Editing a minibinder against a Strongyloides translocase subunit

The target is a mitochondrial import inner membrane translocase subunit from Strongyloides.

Target sequence: MESMLDLEELKKLSPDQQKQVLASVQQQAVLQQASTLITDLSEKCTTACIKSPGESLVKSEQQCLTRCMDRYMESWNYVSQVLQSRIMPKNSSSYGDLSGGSTFS

Starting binder: SEEEEKFRAEILKFHFDYLLKKAEEAKENGKLTEEAKKQLAELMELFAVKIEKAGDNYGEIIEKLIEFMAKVFEIMNQ

Predicted structure:
């Protein structure tokens, strides 16, 4: 469900209400980018760890997936911290590039 | 095929369980606000309902797993 926001209705809102609506739209975009990242993480870890699909995950596959998840979670947390410390002052102009929040690999 | 989707759902559930374990560790270490703790509890109740409703529809289970992992991730990064 993308934005149901009509630009004419946005213009009728107070400045504070406009900020709240735009923050909600930005939150939805962040959620969609997080979903994309998580999907990419799962696919990369599956490709690295699962060579022969079976009925269930065996222990060695589970351990491989855990190590893969650990590496990606550390990278993601670090990138998120750096972006939060650097981007917040210019965040109002960057909403069109929220998809760029994905890691560089 | 349905068998391939079922295995992919199992892999995603393993990832989801991993993320939930990290969220529980953050809660125990005092890294979550009271609002984040409340949001997580409410989210897990909703997840249980959505997964039960999905039944054996592994395509829908995969979709819900991805959706709810993203929501947990957002809550942890508030």
């Amino acid at each position: 469900m993308e934005s149901m926001l009509d630009l004419e209705e946005l213009k009728k809102l107070s400045p504070d209400q406009q900020k709240q609506v735009l923050a909600s739209v930005q939150q939805q975009a962040v959620l969609q980018q997080a979903s994309t990242l998580i999907t990419d993480l799962s696919e990369k870890c599956t490709t690295a760890c699962i060579k022969s699909p079976g009925e269930s995950l065996v222990k060695s596959e589970q351990q491989c997936l855990t190590r893969c998840m650990d590496r990606y979670m550390e990278s993601w947390n670090y990138v998120s911290q750096v972006l939060q410390s650097r981007i917040m002052p210019k965040n109002s102009s960057s909403y069109g590039d929220l998809s760029g929040g994905s890691t560089f690999s | 095929s349905e068998e391939e989707e079922k295995f992919r759902a199992e892999i995603l559930k393993f990832h989801f369980d991993y993320l939930l374990k990290k969220a529980e560790e953050a809660k125990e270490n005092g890294k979550l606000t009271e609002e984040a703790k409340k949001q997580l509890a409410e989210l897990m109740e909703l997840f249980a309902v959505k997964i039960e409703k999905a039944g054996d529809n592994y395509g829908e289970i995969i979709e819900k797993l991805i959706e709810f992992m993203a929501k947990v991730f957002e809550i942890m990064n508030q």

All structures and changes in binding here are computed predictions, unconfirmed by measurement.

1. The binder's F7 lies against the target loop at I50 and P53 through L57, and its I66 touches target S35. Does changing F to Q at position 7 and I to V at position 66 improve complementarity? No, predicted binding worsens. The candidate has no reliable pose, perhaps because glutamine covers the loop less well than an aromatic ring. The starting binder remains the parent sequence, the best so far.

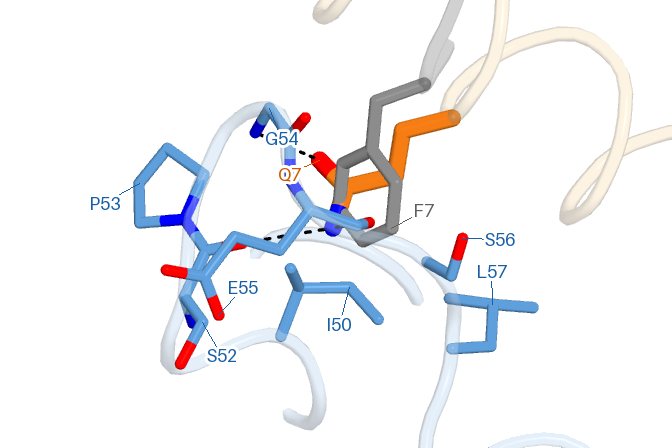
F to Q at binder position 7 near target I50, P53 and L57, with the old side chain gray, the new one orange and target residues blue. These views use one predicted model apiece and draw its polar contacts as dashes; only those that persist from model to model count as bonds in the text.

2. Take F to L at position 14, L to R at 19, I to T at 66 and A to V at 70. In the parent sequence, these residues respectively meet target L57, Q62 and L65; graze M73; touch S35; and touch A34 and S35. Can you tell me whether predicted binding gets worse or better? Worse, most likely. No dependable pose emerges, and lost nonpolar surface at 14 and 66 may contribute.

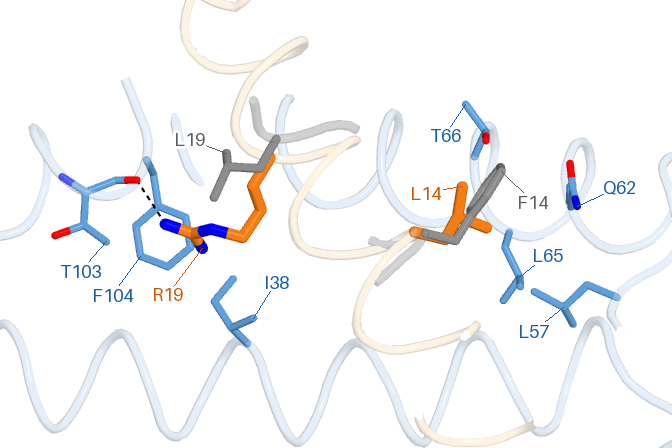
F to L at 14 and L to R at 19, with target I38, L57, Q62 and L65.

3. Binder F7 covers the target loop, I11 touches target L57, L19 brushes target M73, and I66 meets target S35. Is F to V at position 7, with I to P at 11, L to K at 19 and I to E at 66, an upgrade or a downgrade? A predicted downgrade. The placement becomes uncertain. Proline lacks the backbone NH that a helix needs, so it is one plausible culprit.

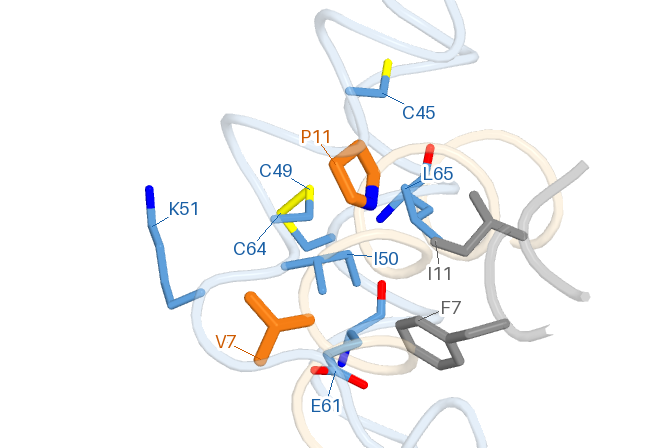
F to V at 7 and I to P at 11, overlaid on the parent's pose, near target C49, I50 and L65.

4. Binder F7 and I11 both rest on target L57. Does swapping them, F to I at position 7 and I to F at 11, improve recognition? No, predicted recognition worsens, and the model cannot place this candidate with confidence. Composition is unchanged, which suggests that where the ring sits matters more than overall hydrophobicity.

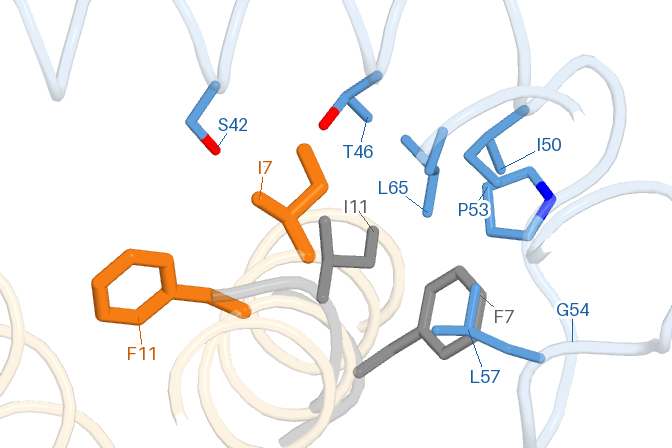
F to I at 7 and I to F at 11, overlaid on the parent's pose, near target I50, P53 and L57.

5. Consider E to K at position 35, K to R at 38, I to H at 62 and M to R at 69. Of the old residues, only M69 has a steady contact, with target I38. Does this candidate bind more tightly than the parent sequence? Yes, far more tightly in the prediction, and all four edits carry forward.

The pose shifts. Binder H62 hydrogen-bonds to target T39 and R69 lies against target A34, L37, I38 and W76, while K35 and R38 make no lasting contact. Binder H15 trades target S42 for L41, L65 gains target I38, I66 gains target A34, and A70 leaves target A34 and S35. The new hydrogen bond and reseated helix may explain the gain, though no edit is tested alone.

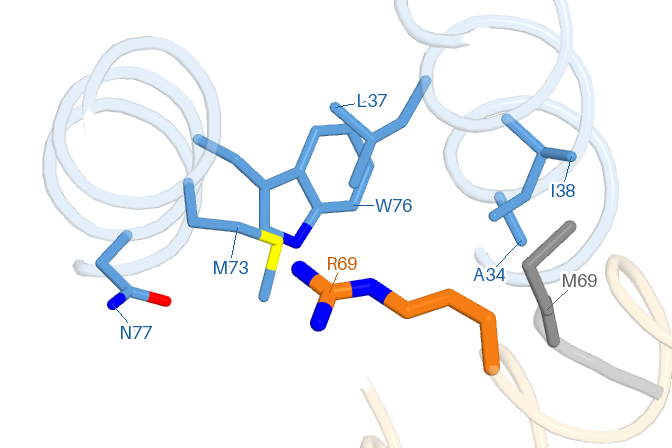
M to R at 69, with target A34, L37, I38 and W76.

6. Now try F to L at position 7, H to W at 15, I to W at 66 and R to M at 69. The old residues respectively touch the target's loop; its I38, L41 and M69; its A34, S35 and I38; and its A34, L37, I38 and W76. Do these edits impair binding? Yes, severely, according to the prediction. No trustworthy pose remains; the two tryptophans may crowd the space around target I38.

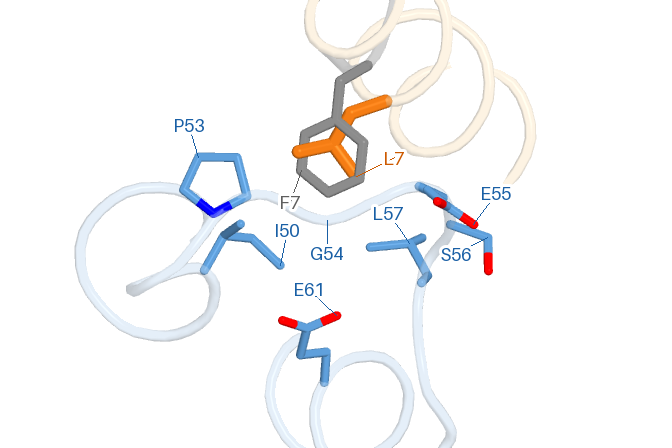
F to L at 7, beside target I50, P53 and L57.

7. Binder F14 contacts target L57, Q62, L65 and M69, while binder L65 and R69 share target I38. Does F to Y at position 14, with L to T at 65 and R to M at 69, improve complementarity? No, computed binding worsens sharply, and the pose is unresolved. Tyrosine and threonine each bring a hydroxyl into largely nonpolar surroundings, where it may lack a partner.

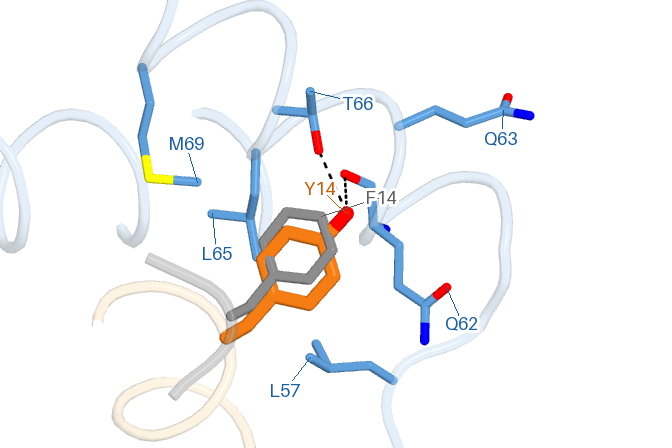
F to Y at 14, among target L57, Q62, L65 and M69.

8. Next come F to Q at position 7, R to M at 8, L to K at 12 and A to Q at 70. Binder F7 covers the target loop, R8 has no steady partner, L12 grazes target S42, and A70 touches target L31. Does predicted binding get worse or better? Much worse, most likely. There is no convincing pose, and losing the ring at 7 is again a suspect.

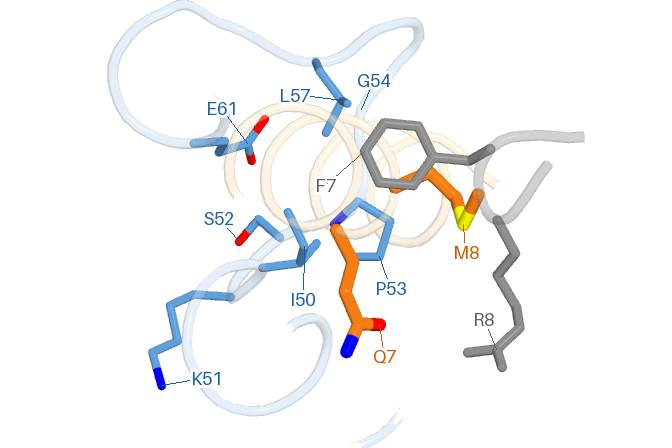
F to Q at 7 and R to M at 8, overlaid on the parent's pose, near target I50, P53 and L57.

9. Binder Y18 lies against target T66, M69, D70 and M73, hydrogen-bonding to both the backbone and side chain of D70. Binder L65 touches target I38. Is Y to R at position 18, with L to F at 65, an upgrade or a downgrade? A large predicted downgrade, with no secure placement. Arginine could pair with the aspartate in principle, but may cover the methionines less well than an aromatic ring.

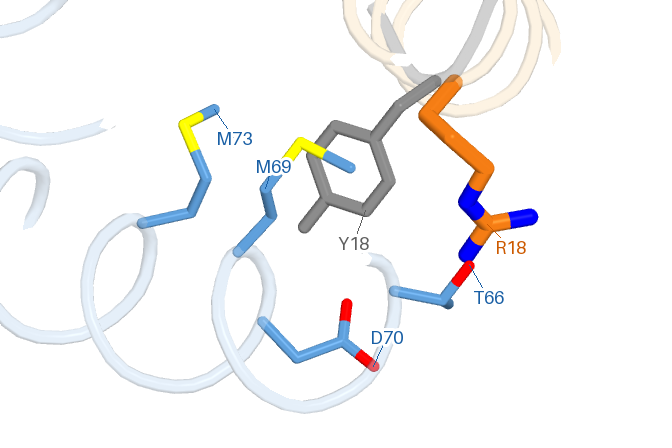
Y to R at 18, overlaid on the parent's pose, near target M69, D70 and M73.

10. Binder E10 touches target S56 and L57 and hydrogen-bonds to the L57 backbone. F14 also meets target L57, and E74 skims target Q27 and V30. Do E to L at position 10, F to R at 14 and E to L at 74 improve recognition? No, modelled recognition is far worse, and the pose is in doubt. Leucine's side chain cannot make that hydrogen bond, and arginine probably suits the nonpolar patch poorly.

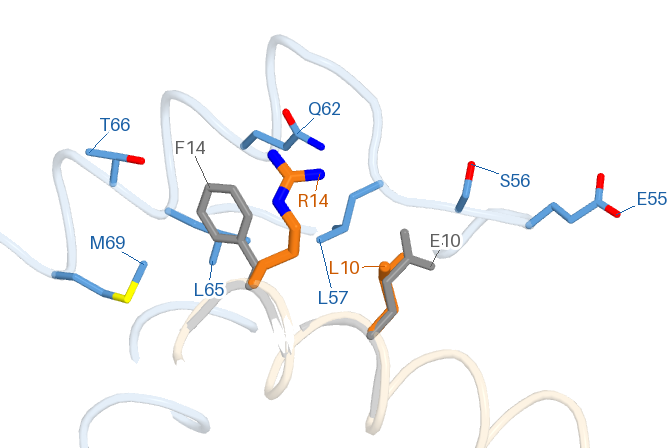
F to R at 14 and E to L at 10, overlaid on the parent's pose, near target S56, L57 and L65.

11. Take L to R at position 12, Y to H at 18, Y to D at 58 and H to Y at 62. Binder L12 and Y58 only brush target S42, while Y18 and H62 hydrogen-bond to target D70 and T39 respectively. Does this candidate bind more tightly? No, it is predicted to bind far less tightly. No clear pose appears, possibly because both hydrogen-bonding residues change their reach at once.

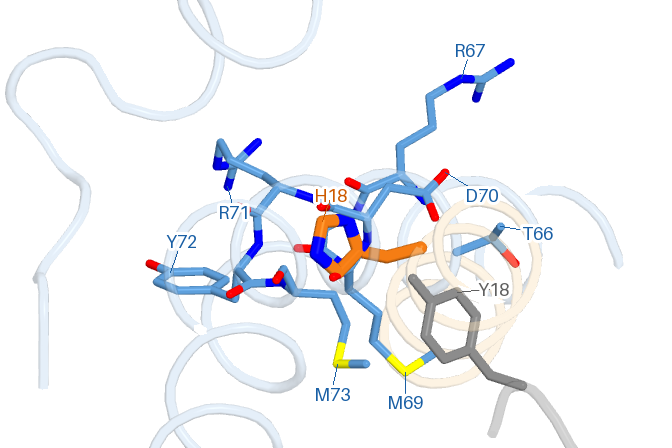
Y to H at 18, overlaid on the parent's pose, near target M69, D70 and M73.

12. Binder L19, L65 and A70 touch target M73, I38 and L31 respectively. Do L to F at position 19, L to G at 65 and A to L at 70 impair binding? Yes, predicted binding is badly impaired, and the arrangement is uncertain. Glycine removes the side chain facing target I38 and may also loosen the binder's helix.

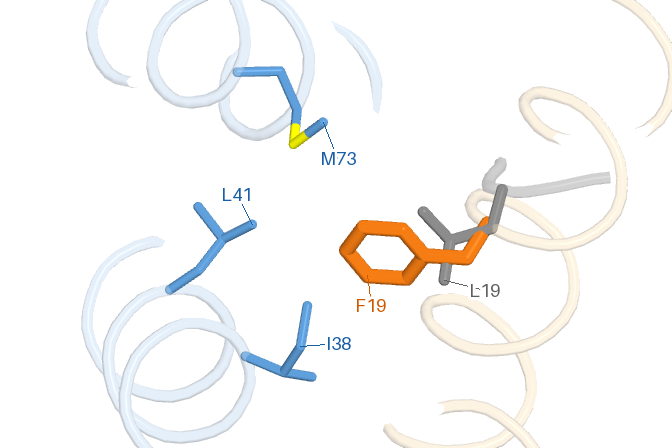
L to F at 19, with target I38, L41 and M73.

13. Binder Y18 holds target D70 and the neighboring methionines, D56 has no steady contact, and R69 meets target A34, L37, I38 and W76. Do Y to W at position 18, D to N at 56 and R to M at 69 improve complementarity? Yes, predicted binding improves, and this becomes the parent sequence.

Binder W18 keeps target M69, M73 and a hydrogen bond to D70, giving up T66 and the backbone bond. Binder M69 keeps target A34, L37 and I38, and N56 stays uninvolved. As the pose shifts, binder H15 regains target S42, and F73 exchanges target S80 for Q33 and A34. Tryptophan's broad ring and NH plausibly suit this mixed surface, though the credit cannot be divided. Restoring methionine at 69 now looks unlikely to explain the losses in candidates 6 and 7 by itself.

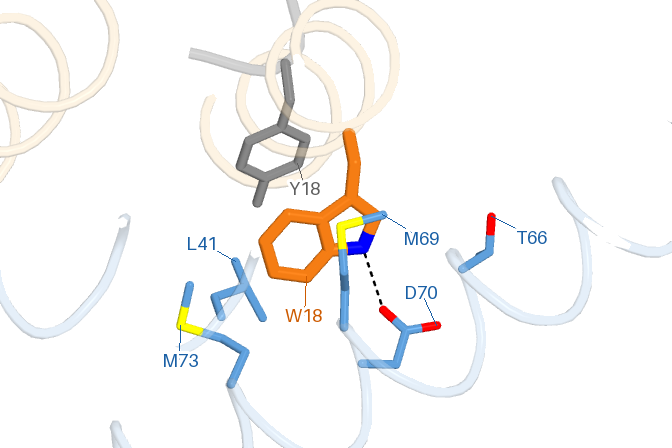
Y to W at 18, with target M69, D70 and M73.

14. Binder F7 still covers the target loop, and F14 meets target L57, Q62, L65 and M69. With F to T at position 7 and F to H at 14, does predicted binding get worse or better? Far worse, most likely, with no reliable pose. Smaller, more polar side chains probably leave both patches poorly covered.

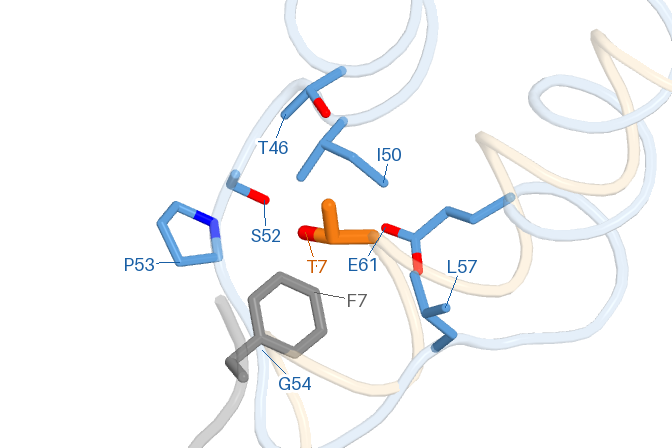
F to T at 7, overlaid on the parent's pose, near target I50, P53 and L57.

15. Binder L19 grazes target I38, and I66 sits against target A34, S35 and I38. Is L to H at position 19, with I to R at 66, an upgrade or a downgrade? A steep downgrade in the model, which finds no dependable placement. A long, charged side chain at 66 seems ill matched to these uncharged neighbors.

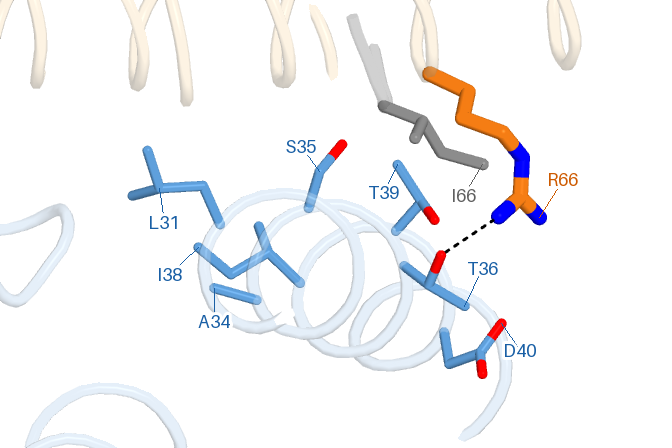
I to R at 66, with target A34, S35 and I38.

16. Consider I to F at position 11, L to P at 12, E to D at 74 and Q to T at 78. Binder I11 touches target L57, L12 and E74 skim target S42 and V30 respectively, and Q78 has no steady partner. Does recognition improve? No, it is predicted to worsen greatly, and the pose is unsettled. Proline may distort the first helix, even from a position with little contact.

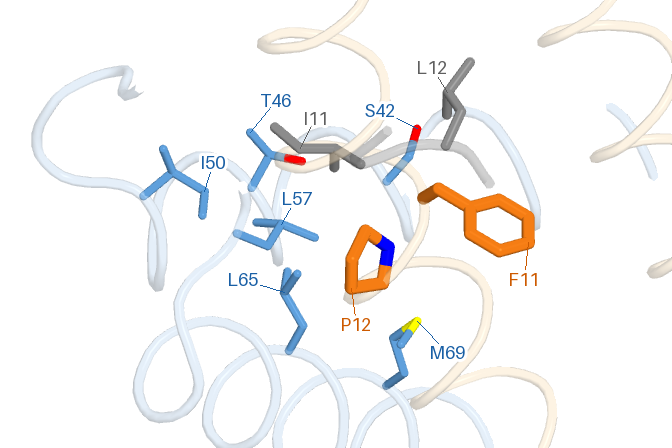
I to F at 11 and L to P at 12, overlaid on the parent's pose, near target S42, T46 and L57.

17. Binder L12 brushes target S42, and H15 meets target L41, S42 and M69. With L to F at position 12 and H to Y at 15, does the candidate bind more tightly? No, far less tightly by prediction. No convincing pose forms. Like the earlier tryptophan, tyrosine may be too bulky at 15, though neither is tested alone.

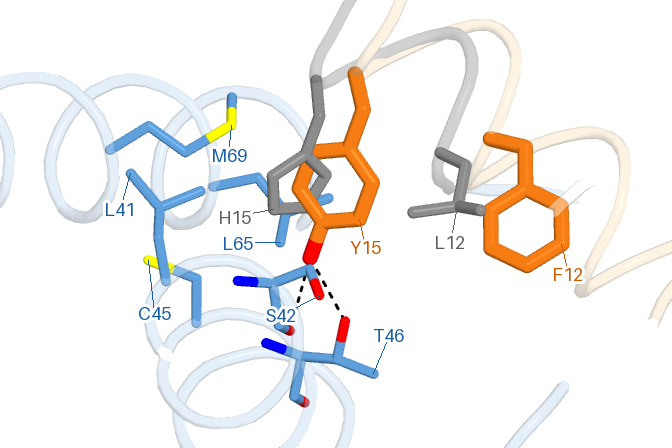
H to Y at 15 and L to F at 12, with target L41, S42 and M69.

18. Binder H15 meets target L41, S42 and M69, while G59 has no steady contact. Do H to I at position 15 and G to E at 59 impair binding? No, they improve predicted binding, and both enter the parent sequence. Binder I15 keeps target S42 and M69, F73 gains target S102, and E59 has no lasting partner. The contacts alone hardly explain the gain. Compact, nonpolar isoleucine may suit the site, or replacing glycine may steady the third helix.

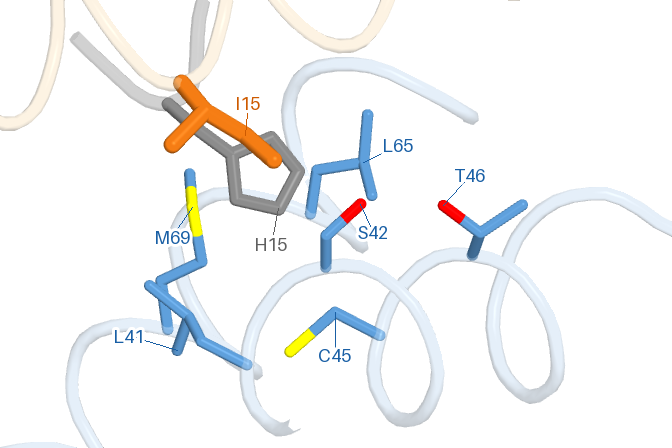
H to I at 15, with target L41, S42 and M69.

19. Binder L65 and I66 both rest on target I38, and I66 also reaches target A34 and S35. Do L to E at position 65 and I to R at 66 improve complementarity? No, predicted binding worsens sharply, with no trustworthy pose. Burying charges against an isoleucine is probably costly, so the parent sequence stands.

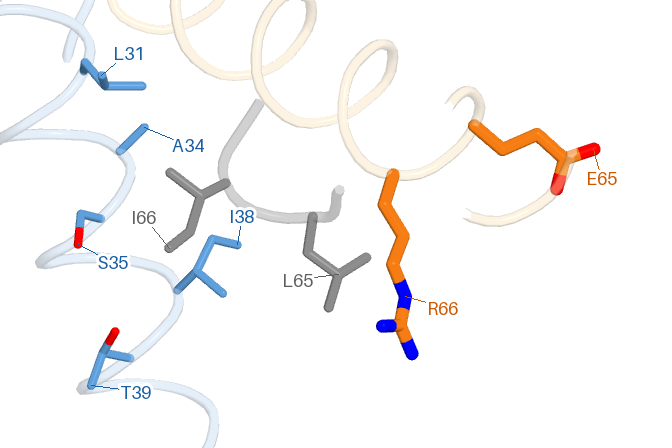
I to R at 66 and L to E at 65, overlaid on the parent's pose, near target A34, S35 and I38.

Candidate 18 is the best overall, with a confidently modelled interface and far better predicted binding than the start.

Final binder: SEEEEKFRAEILKFIFDWLLKKAEEAKENGKLTEKAKRQLAELMELFAVKIEKAGNNYEEIHEKLIEFMAKVFEIMNQ

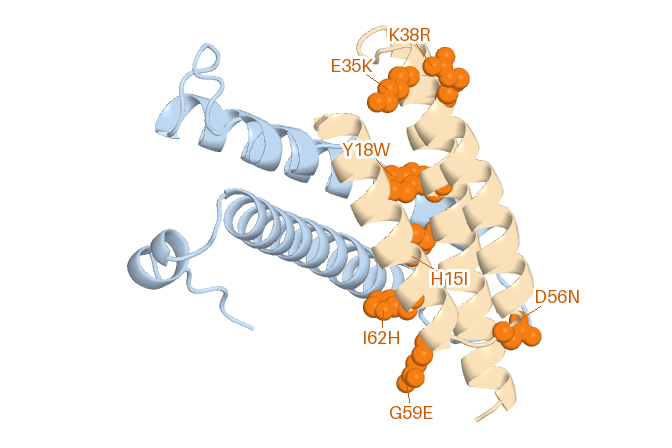
The whole final complex, with the target pale blue, the binder pale orange and side chains that differ from the start as orange spheres.

What does this target want? Along the binder's first helix, the predictions favor phenylalanine at 7 against the target loop, glutamate at 10 bonding to the target L57 backbone, and I11 and F14 packed around that leucine. They favor a compact nonpolar residue at 15 and, at 18, a large aromatic that covers target M69 and M73 while hydrogen-bonding to D70. Binder K22 adds a salt bridge to that aspartate.

Along the third helix, they favor histidine at 62 for target T39, and the nonpolar L65, I66 and M69 around target I38, although arginine is also accommodated at 69. A small A70 meets target L31, and F73 spans target V30, Q33, A34, L37, G101 and S102. Binder K22, A23, M69 and V72 also surround target F104.

The predictions disfavor replacing either phenylalanine at 7 or 14, large aromatics at 15, charges at 65 or 66, and proline or glycine substitutions within the helices. Because every candidate combines edits, each of these preferences remains an inference.